# Antibody contacts on a bacterial ABM domain-containing protein

The binder, an antibody Fv, covered a surface of a bacterial ABM domain-containing protein where helices lay beside a β-strand. This surface offered charged side chains, exposed hydrophobic groups and backbone available for hydrogen bonding. All structures and outcomes described here were computed, and remain plausible predictions untested by experiment.

Target sequence: MSNPLNEVAYCVEYFYAKPGFRDQLVQSLLKLVEPTRAEPGCLQYDLLQDQKDENLIILLVKFKNIELMNKHEHQAFVKAFAENEMKKYCEKLIWNDALGISK

Starting antibody: VH: EVKLVESGGGLVKPGGSLKLSCAASGFNLEYFYISWVRQTADKRLEWVASIFGDEDIDYSGSVKGRFTISRDIARNILYLQMSSLRSEDTAMYYCARKLTKYSGMEHWGQGTLVTVSS VL: DVVVTQTPLSLPVSLGDQASISCRSSEVDEFLEENKLLEWYLQKPGQSPKLLIYKMSKRHPGVPDRFSGSGSGTDFTLKISRVEAEDLGVYYCFDSVFYPPKFGGGTKLEIK

Folding the sequences together gives this model.
Amino acid sequence: MSNPLNEVAYCVEYFYAKPGFRDQLVQSLLKLVEPTRAEPGCLQYDLLQDQKDENLIILLVKFKNIELMNKHEHQAFVKAFAENEMKKYCEKLIWNDALGISK
Amino acid sequence: EVKLVESGGGLVKPGGSLKLSCAASGFNLEYFYISWVRQTADKRLEWVASIFGDEDIDYSGSVKGRFTISRDIARNILYLQMSSLRSEDTAMYYCARKLTKYSGMEHWGQGTLVTVSS
Amino acid sequence: DVVVTQTPLSLPVSLGDQASISCRSSEVDEFLEENKLLEWYLQKPGQSPKLLIYKMSKRHPGVPDRFSGSGSGTDFTLKISRVEAEDLGVYYCFDSVFYPPKFGGGTKLEIK
């Protein structure tokens, strides 16, 4: 069983936009992309849209380890999104934290 | 291996003060949510306080203003400074760690007993 | 504050029985409906609590598959399909969706 502290940390996040608020949700999430990619531990931070449901926005997140992902989640710009914008435009959030199996 | 070891419990009179320690090993205390949880004699559990980083500190209403959570990152020790102690603060005090913000508390210490009595 | 109510307070069983423990939270956050931050812990005599279930239904590594968690809205259930001697102790649910997070009052699983 792998030691999660030494493993690359992944998170897949599913943001379901409120009806009529898809564009605002996307603009809010886009503001996170460049600052997150600039963090030393960030290996991937991609904002995607479901192929069939335009209101389902997906974030693929990958950090060098779980400690750096935890640190990212407490950055001021991330907390500002979560506190001030997320529930304004998004009706629900589903996420999965994961460890890599493949190399 | 992740380990948490509490210490500093004891007998103290009402109005008194006590400082608990939680020595952490196997992980860097700075990058995880760590909580104090207490258990009274009737076996009820109560979340007391949590800390992440320098600024993400929360307290239960029953201890706010009387207890201070803090940490020494260099020594990898979490503290709970308790003051203005009351009989209802009598409990076994545990520290516990989450792996992520959304995981459960998967590692707990053995606890340290605080008794507040005349 | 959220109120977390756990029933029953005591659950006498025979080994091999099915057991079911209920937890009710006074509040719901519809935003997190699919990712409920509800946890279950087991505390054996003389030991610290141990995590069994997180996010309502996910088993912590090493927890046997006879344990399952479920729920919706304000109502949550821990089921044990076949109780073994090692399962005896006090079970607690913990709601961390709202601050302050709250434990249920506990359910003692014991041999009748």

The prefixes H: and L: mark the antibody's heavy and light chains, each numbered sequentially, and residues without a prefix belong to the target. Each mutant was compared with the parent, the best design at that point.

## The aromatic contacts and flanking lysines

Changing H:tyrosine 102 to phenylalanine left predicted affinity about the same. Either ring at this CDR-H3 position rested against Trp95 on the target strand, suggesting that the hydroxyl added little. Neutral changes, like unfavorable ones, were not carried forward.

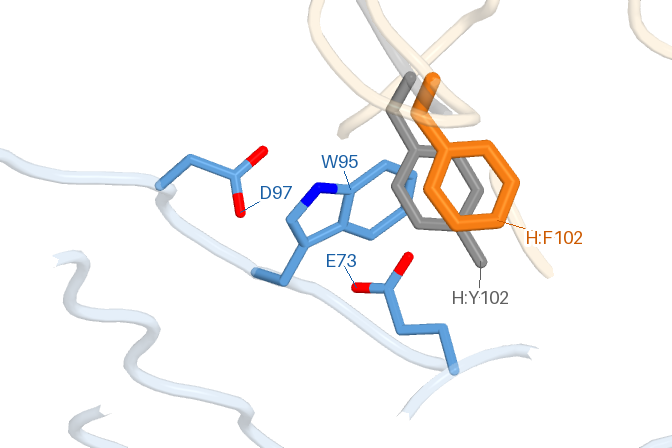
H:tyrosine 102 (gray, old) to phenylalanine (orange, new), with target residues Glu73, Trp95 and Asp97 in blue. Only one of the repeated predictions is pictured each time, with dashes for its possible hydrogen bonds; the text follows the consensus of the predictions, so the two can differ.

The change of L:aspartate 29 to glutamate, in CDR-L1, was computed to be neutral. Both acids formed a salt bridge with Lys87, whose flexible side chain could presumably accommodate the extra methylene.

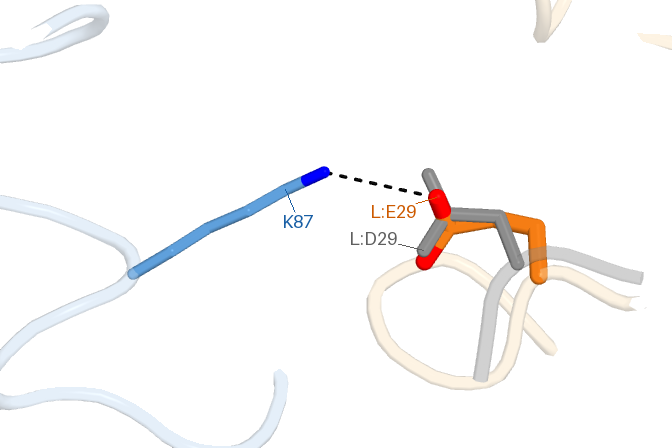
L:aspartate 29 to glutamate, beside Lys87.

Predicted binding held steady on changing H:phenylalanine 52 to glycine in CDR-H2. The ring's packing against Asn70 and His74 gave way to a backbone hydrogen bond with His74. H:Glu55 and H:Asp56 gained contacts with Lys79, while the light chain lost some with Ile94 and Trp95, so gains may have balanced losses.

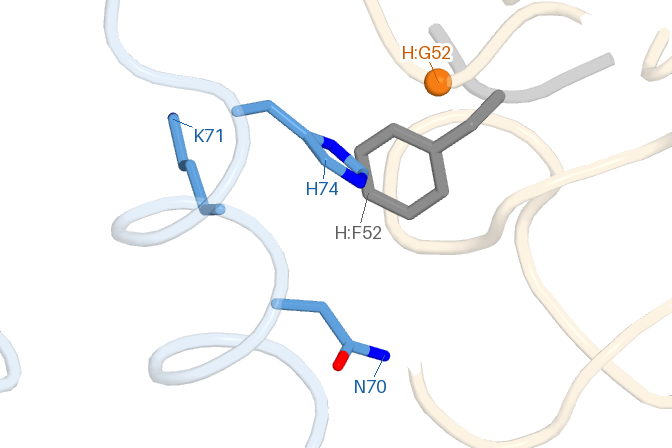
H:phenylalanine 52 to glycine, with Asn70, Lys71 and His74.

Changing H:aspartate 56 to leucine weakened predicted binding. Leucine preserved this CDR-H2 residue's packing against His74 but could not replace its salt bridge to Lys79. The charge therefore appeared to be the useful feature.

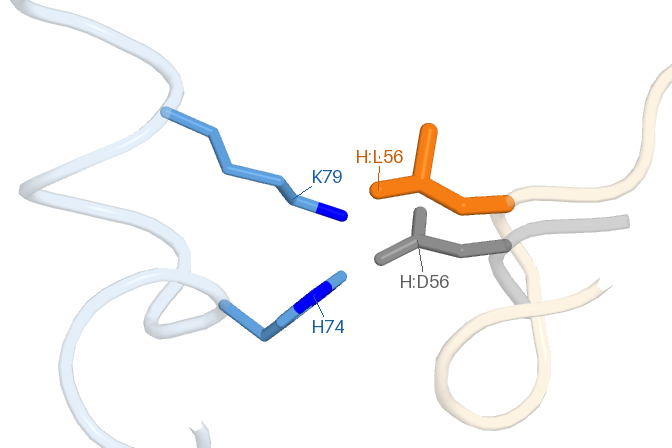
H:aspartate 56 to leucine, near His74 and Lys79.

With the change of L:aspartate 29 to leucine, predicted affinity fell. The Lys87 salt bridge disappeared, and leucine found no stable partner. Nearby, L:Phe31 lost its packing with Lys87 and Lys92 and its backbone bond to Leu93, although L:Glu34 and L:Asn35 gained strand contacts. Since glutamate had been tolerated, a negative charge here probably helped to seat the loop.

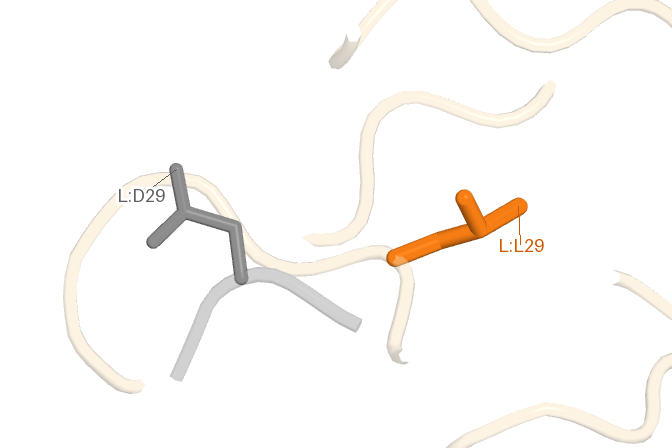
L:aspartate 29 to leucine, with the old binder superimposed on the new pose.

Shortening L:glutamate 34 to aspartate made no appreciable difference to the modelled interaction. This CDR-L1 residue stayed against Ile94 and added a salt bridge to Lys92. Surface ion pairs often yield little net benefit because both charges give up some hydration, which may have applied here.

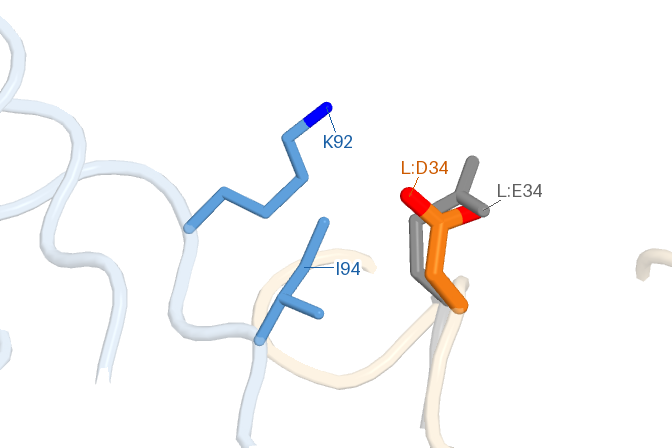
L:glutamate 34 to aspartate, with Lys92 and Ile94.

## The helix facing CDR-H1 and CDR-H2

The mutant changing H:phenylalanine 32 to histidine matched the parent in predicted affinity. In CDR-H1, phenylalanine had lain against Leu5, Ile66 and Glu67, whereas histidine kept only Glu67 and hydrogen-bonded to it. H:Asn28 also engaged Glu67, and L:Lys55 lost its bond to the Trp95 backbone. The new polar contacts apparently made up for the lost packing.

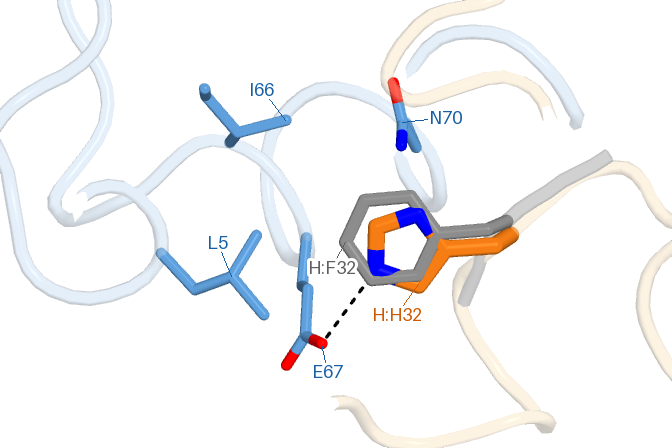
H:phenylalanine 32 to histidine, among Leu5, Ile66, Glu67 and Asn70.

Enlarging H:phenylalanine 32 to tryptophan was computed to be unfavorable. The indole retained the packing with Leu5, Ile66 and Glu67 and added a hydrogen bond to Glu67, while H:Asp56 gained one to His74. These contacts did not explain the result, though the bulkier ring may have fitted less comfortably.

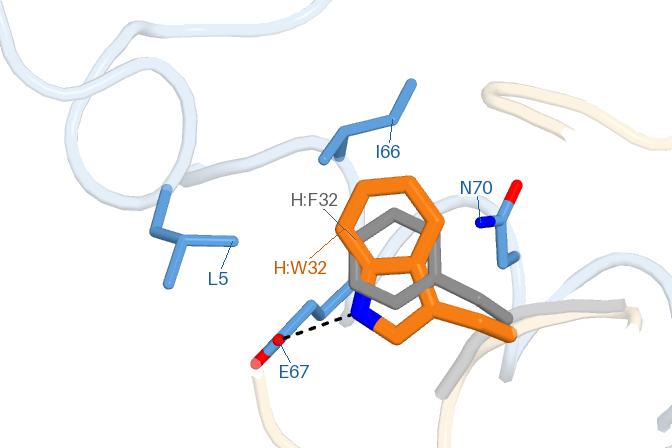
H:phenylalanine 32 to tryptophan, with Leu5, Ile66, Glu67 and Asn70.

The modelled interaction got weaker on changing H:phenylalanine 52 to asparagine. The new residue touched His74 and hydrogen-bonded to it, but the packing with Asn70 was gone. Because glycine had been tolerated, loss of the ring alone was an unlikely cause. Partly burying a polar amide may have cost more than its bonds returned.

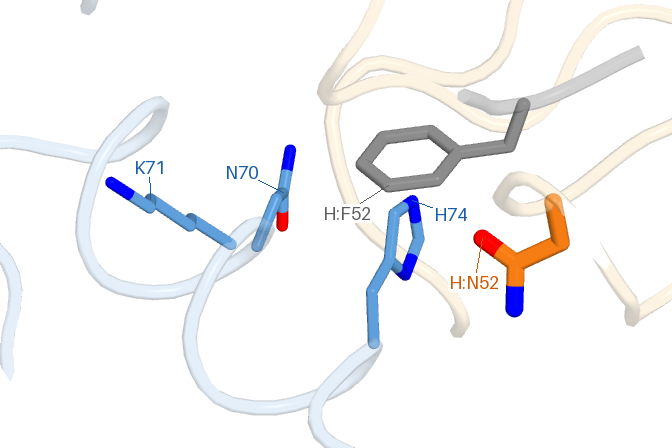
H:phenylalanine 52 to asparagine, beside Asn70, Lys71 and His74.

## The strand around Trp95 and the neighboring helix

Changing L:leucine 37 to glutamine had little effect on predicted binding. The CDR-L1 leucine had packed against Trp95, which glutamine only grazed, and elsewhere H:Asp56 gained a hydrogen bond to His74. This part of the cover over Trp95 seemed dispensable.

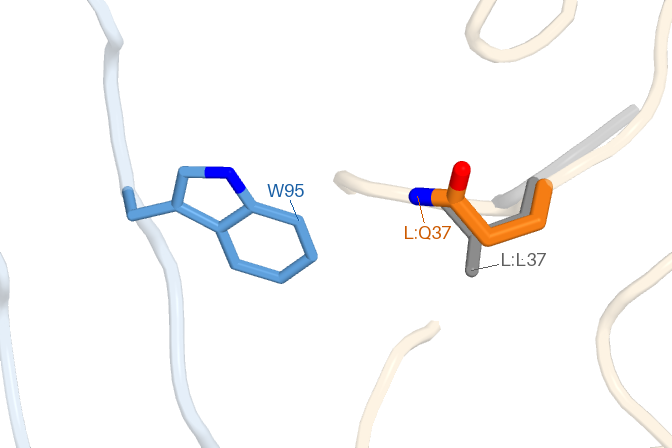
L:leucine 37 to glutamine, near Trp95.

On lengthening L:asparagine 35 to glutamine, predicted affinity rose, and this mutant became the parent. Like asparagine, glutamine lay against Trp95 and hydrogen-bonded to its backbone, although it lacked the Ile94 contact in this model. Its CDR-L1 neighbor L:Glu34 gained packing and a salt bridge with Lys92, while L:Leu37 and L:Lys55 drew away from Trp95. The longer side chain may have let the loop settle more favorably along the strand while keeping the backbone bond.

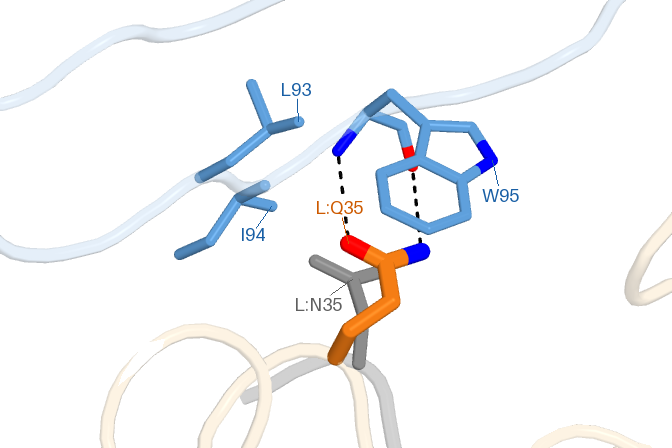
L:asparagine 35 to glutamine, along Leu93, Ile94 and Trp95.

In the new parent, changing H:phenylalanine 52 to glutamate made predicted binding weaker. The ring had covered Asn70, Lys71 and His74, but glutamate reached only His74 and formed no salt bridge. Together with asparagine, this suggested that a polar side chain suited the site less well than either a ring or no side chain at all.

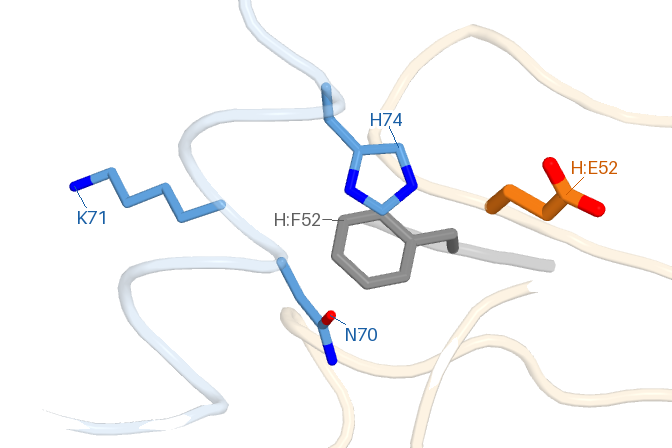
H:phenylalanine 52 to glutamate, facing Asn70, Lys71 and His74.

The change of L:leucine 37 to isoleucine was neutral in the model. Leucine by now only brushed Trp95, and isoleucine made no persistent target contact, while L:Lys55 returned to Trp95. The position again behaved as a peripheral one.

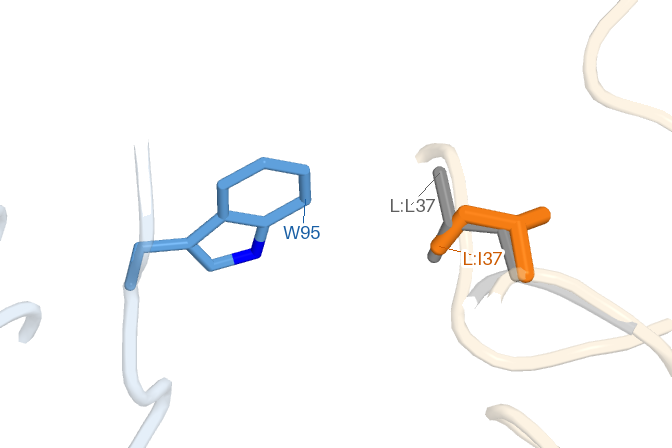
L:leucine 37 to isoleucine, with Trp95.

Predicted affinity fell after changing H:asparagine 28 to isoleucine in CDR-H1. Both residues made only glancing contact with Glu67, so the contacts offered no explanation. A branched hydrophobic residue may have been less suited to the loop's shape or exposure.

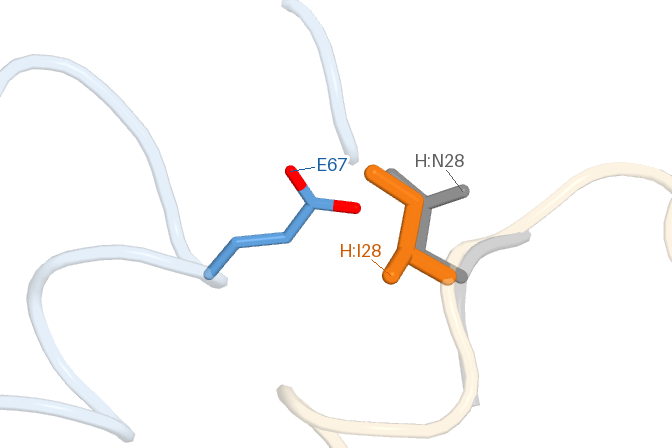
H:asparagine 28 to isoleucine, near Glu67.

## The helix-to-strand segment under CDR-L1

Changing L:phenylalanine 31 to tyrosine made the modelled interaction far weaker. Phenylalanine had nestled among Met86, Lys87, Cys90, Glu91, Lys92 and Leu93, with a backbone-to-backbone hydrogen bond to Leu93. Tyrosine kept only Met86, and the salt bridge between L:Asp29 and Lys87 also broke. New strand contacts from L:Leu32, L:Leu37 and L:Lys55 did not compensate. The pocket probably had no room or no partner for the hydroxyl, which displaced the ring and disturbed the loop.

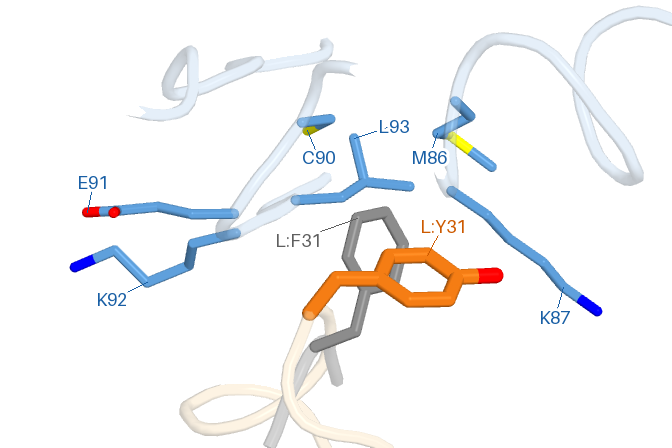
L:phenylalanine 31 to tyrosine, with Met86, Lys87 and Cys90 through Leu93.

Predicted binding was essentially unaltered by changing L:glutamine 35 to methionine, and glutamine was retained. Methionine exchanged the hydrogen bond to the Trp95 backbone for packing along Leu93, Ile94 and Trp95. L:Lys55 bonded to that backbone instead and H:Thr100 engaged Asp97, while L:Leu32 left Trp95 and L:Glu34 lost its salt bridge. The similar performance of these long, unbranched residues suggested that reach mattered more than the amide itself.

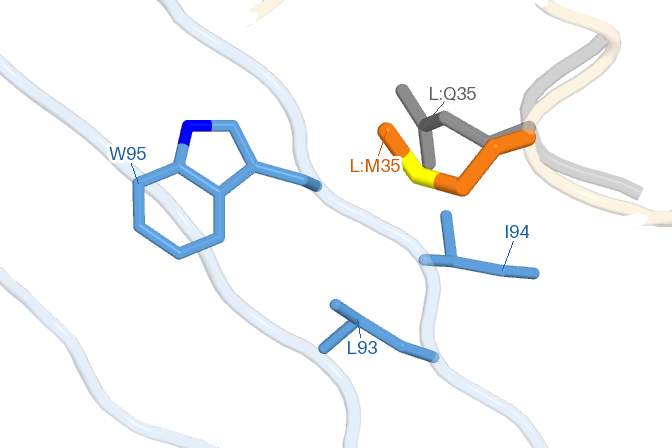
L:glutamine 35 to methionine, beside Leu93, Ile94 and Trp95.

## The surface around Ile66

The change of H:threonine 100 to arginine was computed to be favorable and was carried into the parent. Threonine, in CDR-H3, had touched only Ile66. Arginine instead lay against Met69 and Asp97, hydrogen-bonded to Asn70, and formed salt bridges with Glu73 and Asp97, although H:Phe32 lost contact with Ile66. Its length and guanidinium group likely allowed it to link an acid on the helix with another on the strand.

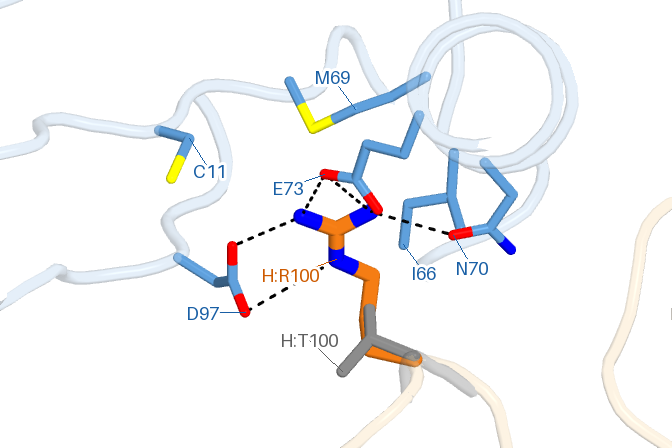
H:threonine 100 to arginine, among Ile66, Met69, Asn70, Glu73 and Asp97.

Against this parent, changing H:phenylalanine 32 to tyrosine left predicted affinity level, so phenylalanine stayed. Tyrosine gave up Leu5, remained against Glu67 and hydrogen-bonded to it, while H:Arg100 picked up contact with Ile66. As with histidine, a polar bond appeared to offset lost hydrophobic packing.

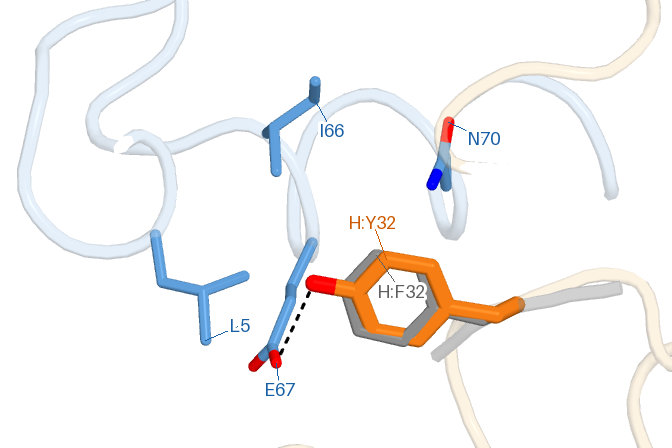
H:phenylalanine 32 to tyrosine, near Leu5, Ile66, Glu67 and Asn70.

## The whole interface

The best design combined L:asparagine 35 to glutamine with H:threonine 100 to arginine, and its predicted binding was far stronger than that of the starting antibody.

Final antibody: VH: EVKLVESGGGLVKPGGSLKLSCAASGFNLEYFYISWVRQTADKRLEWVASIFGDEDIDYSGSVKGRFTISRDIARNILYLQMSSLRSEDTAMYYCARKLRKYSGMEHWGQGTLVTVSS VL: DVVVTQTPLSLPVSLGDQASISCRSSEVDEFLEEQKLLEWYLQKPGQSPKLLIYKMSKRHPGVPDRFSGSGSGTDFTLKISRVEAEDLGVYYCFDSVFYPPKFGGGTKLEIK

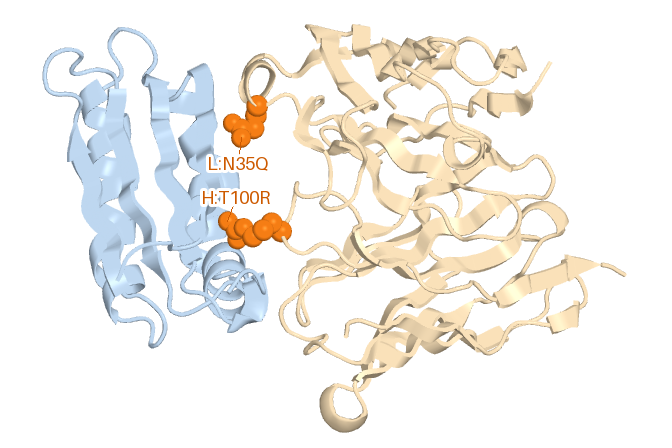
The final complex, with the target in pale blue, the binder in pale orange and the changed side chains as orange spheres.

Along the strand, the predictions favored L:Phe31 in the pocket between Met86 and Leu93, and a long side chain such as L:Gln35 against Trp95. They also favored complementary charges, with H:Arg100 between Glu73 and Asp97, H:Asp56 facing Lys79, and either acid at L:29 facing Lys87. On the helix, a single aromatic ring sufficed at H:32, and phenylalanine or glycine at H:52. Positions H:102, L:34 and L:37 tolerated the alternatives tried.

The predictions most strongly disfavored a hydroxyl on the L:Phe31 ring. They also argued against leucine in place of the acids at H:56 and L:29, tryptophan at H:32, asparagine or glutamate at H:52, and isoleucine at H:28. An added hydrogen bond or salt bridge did not by itself ensure stronger predicted binding, and the fit of the whole side chain appeared to matter as well.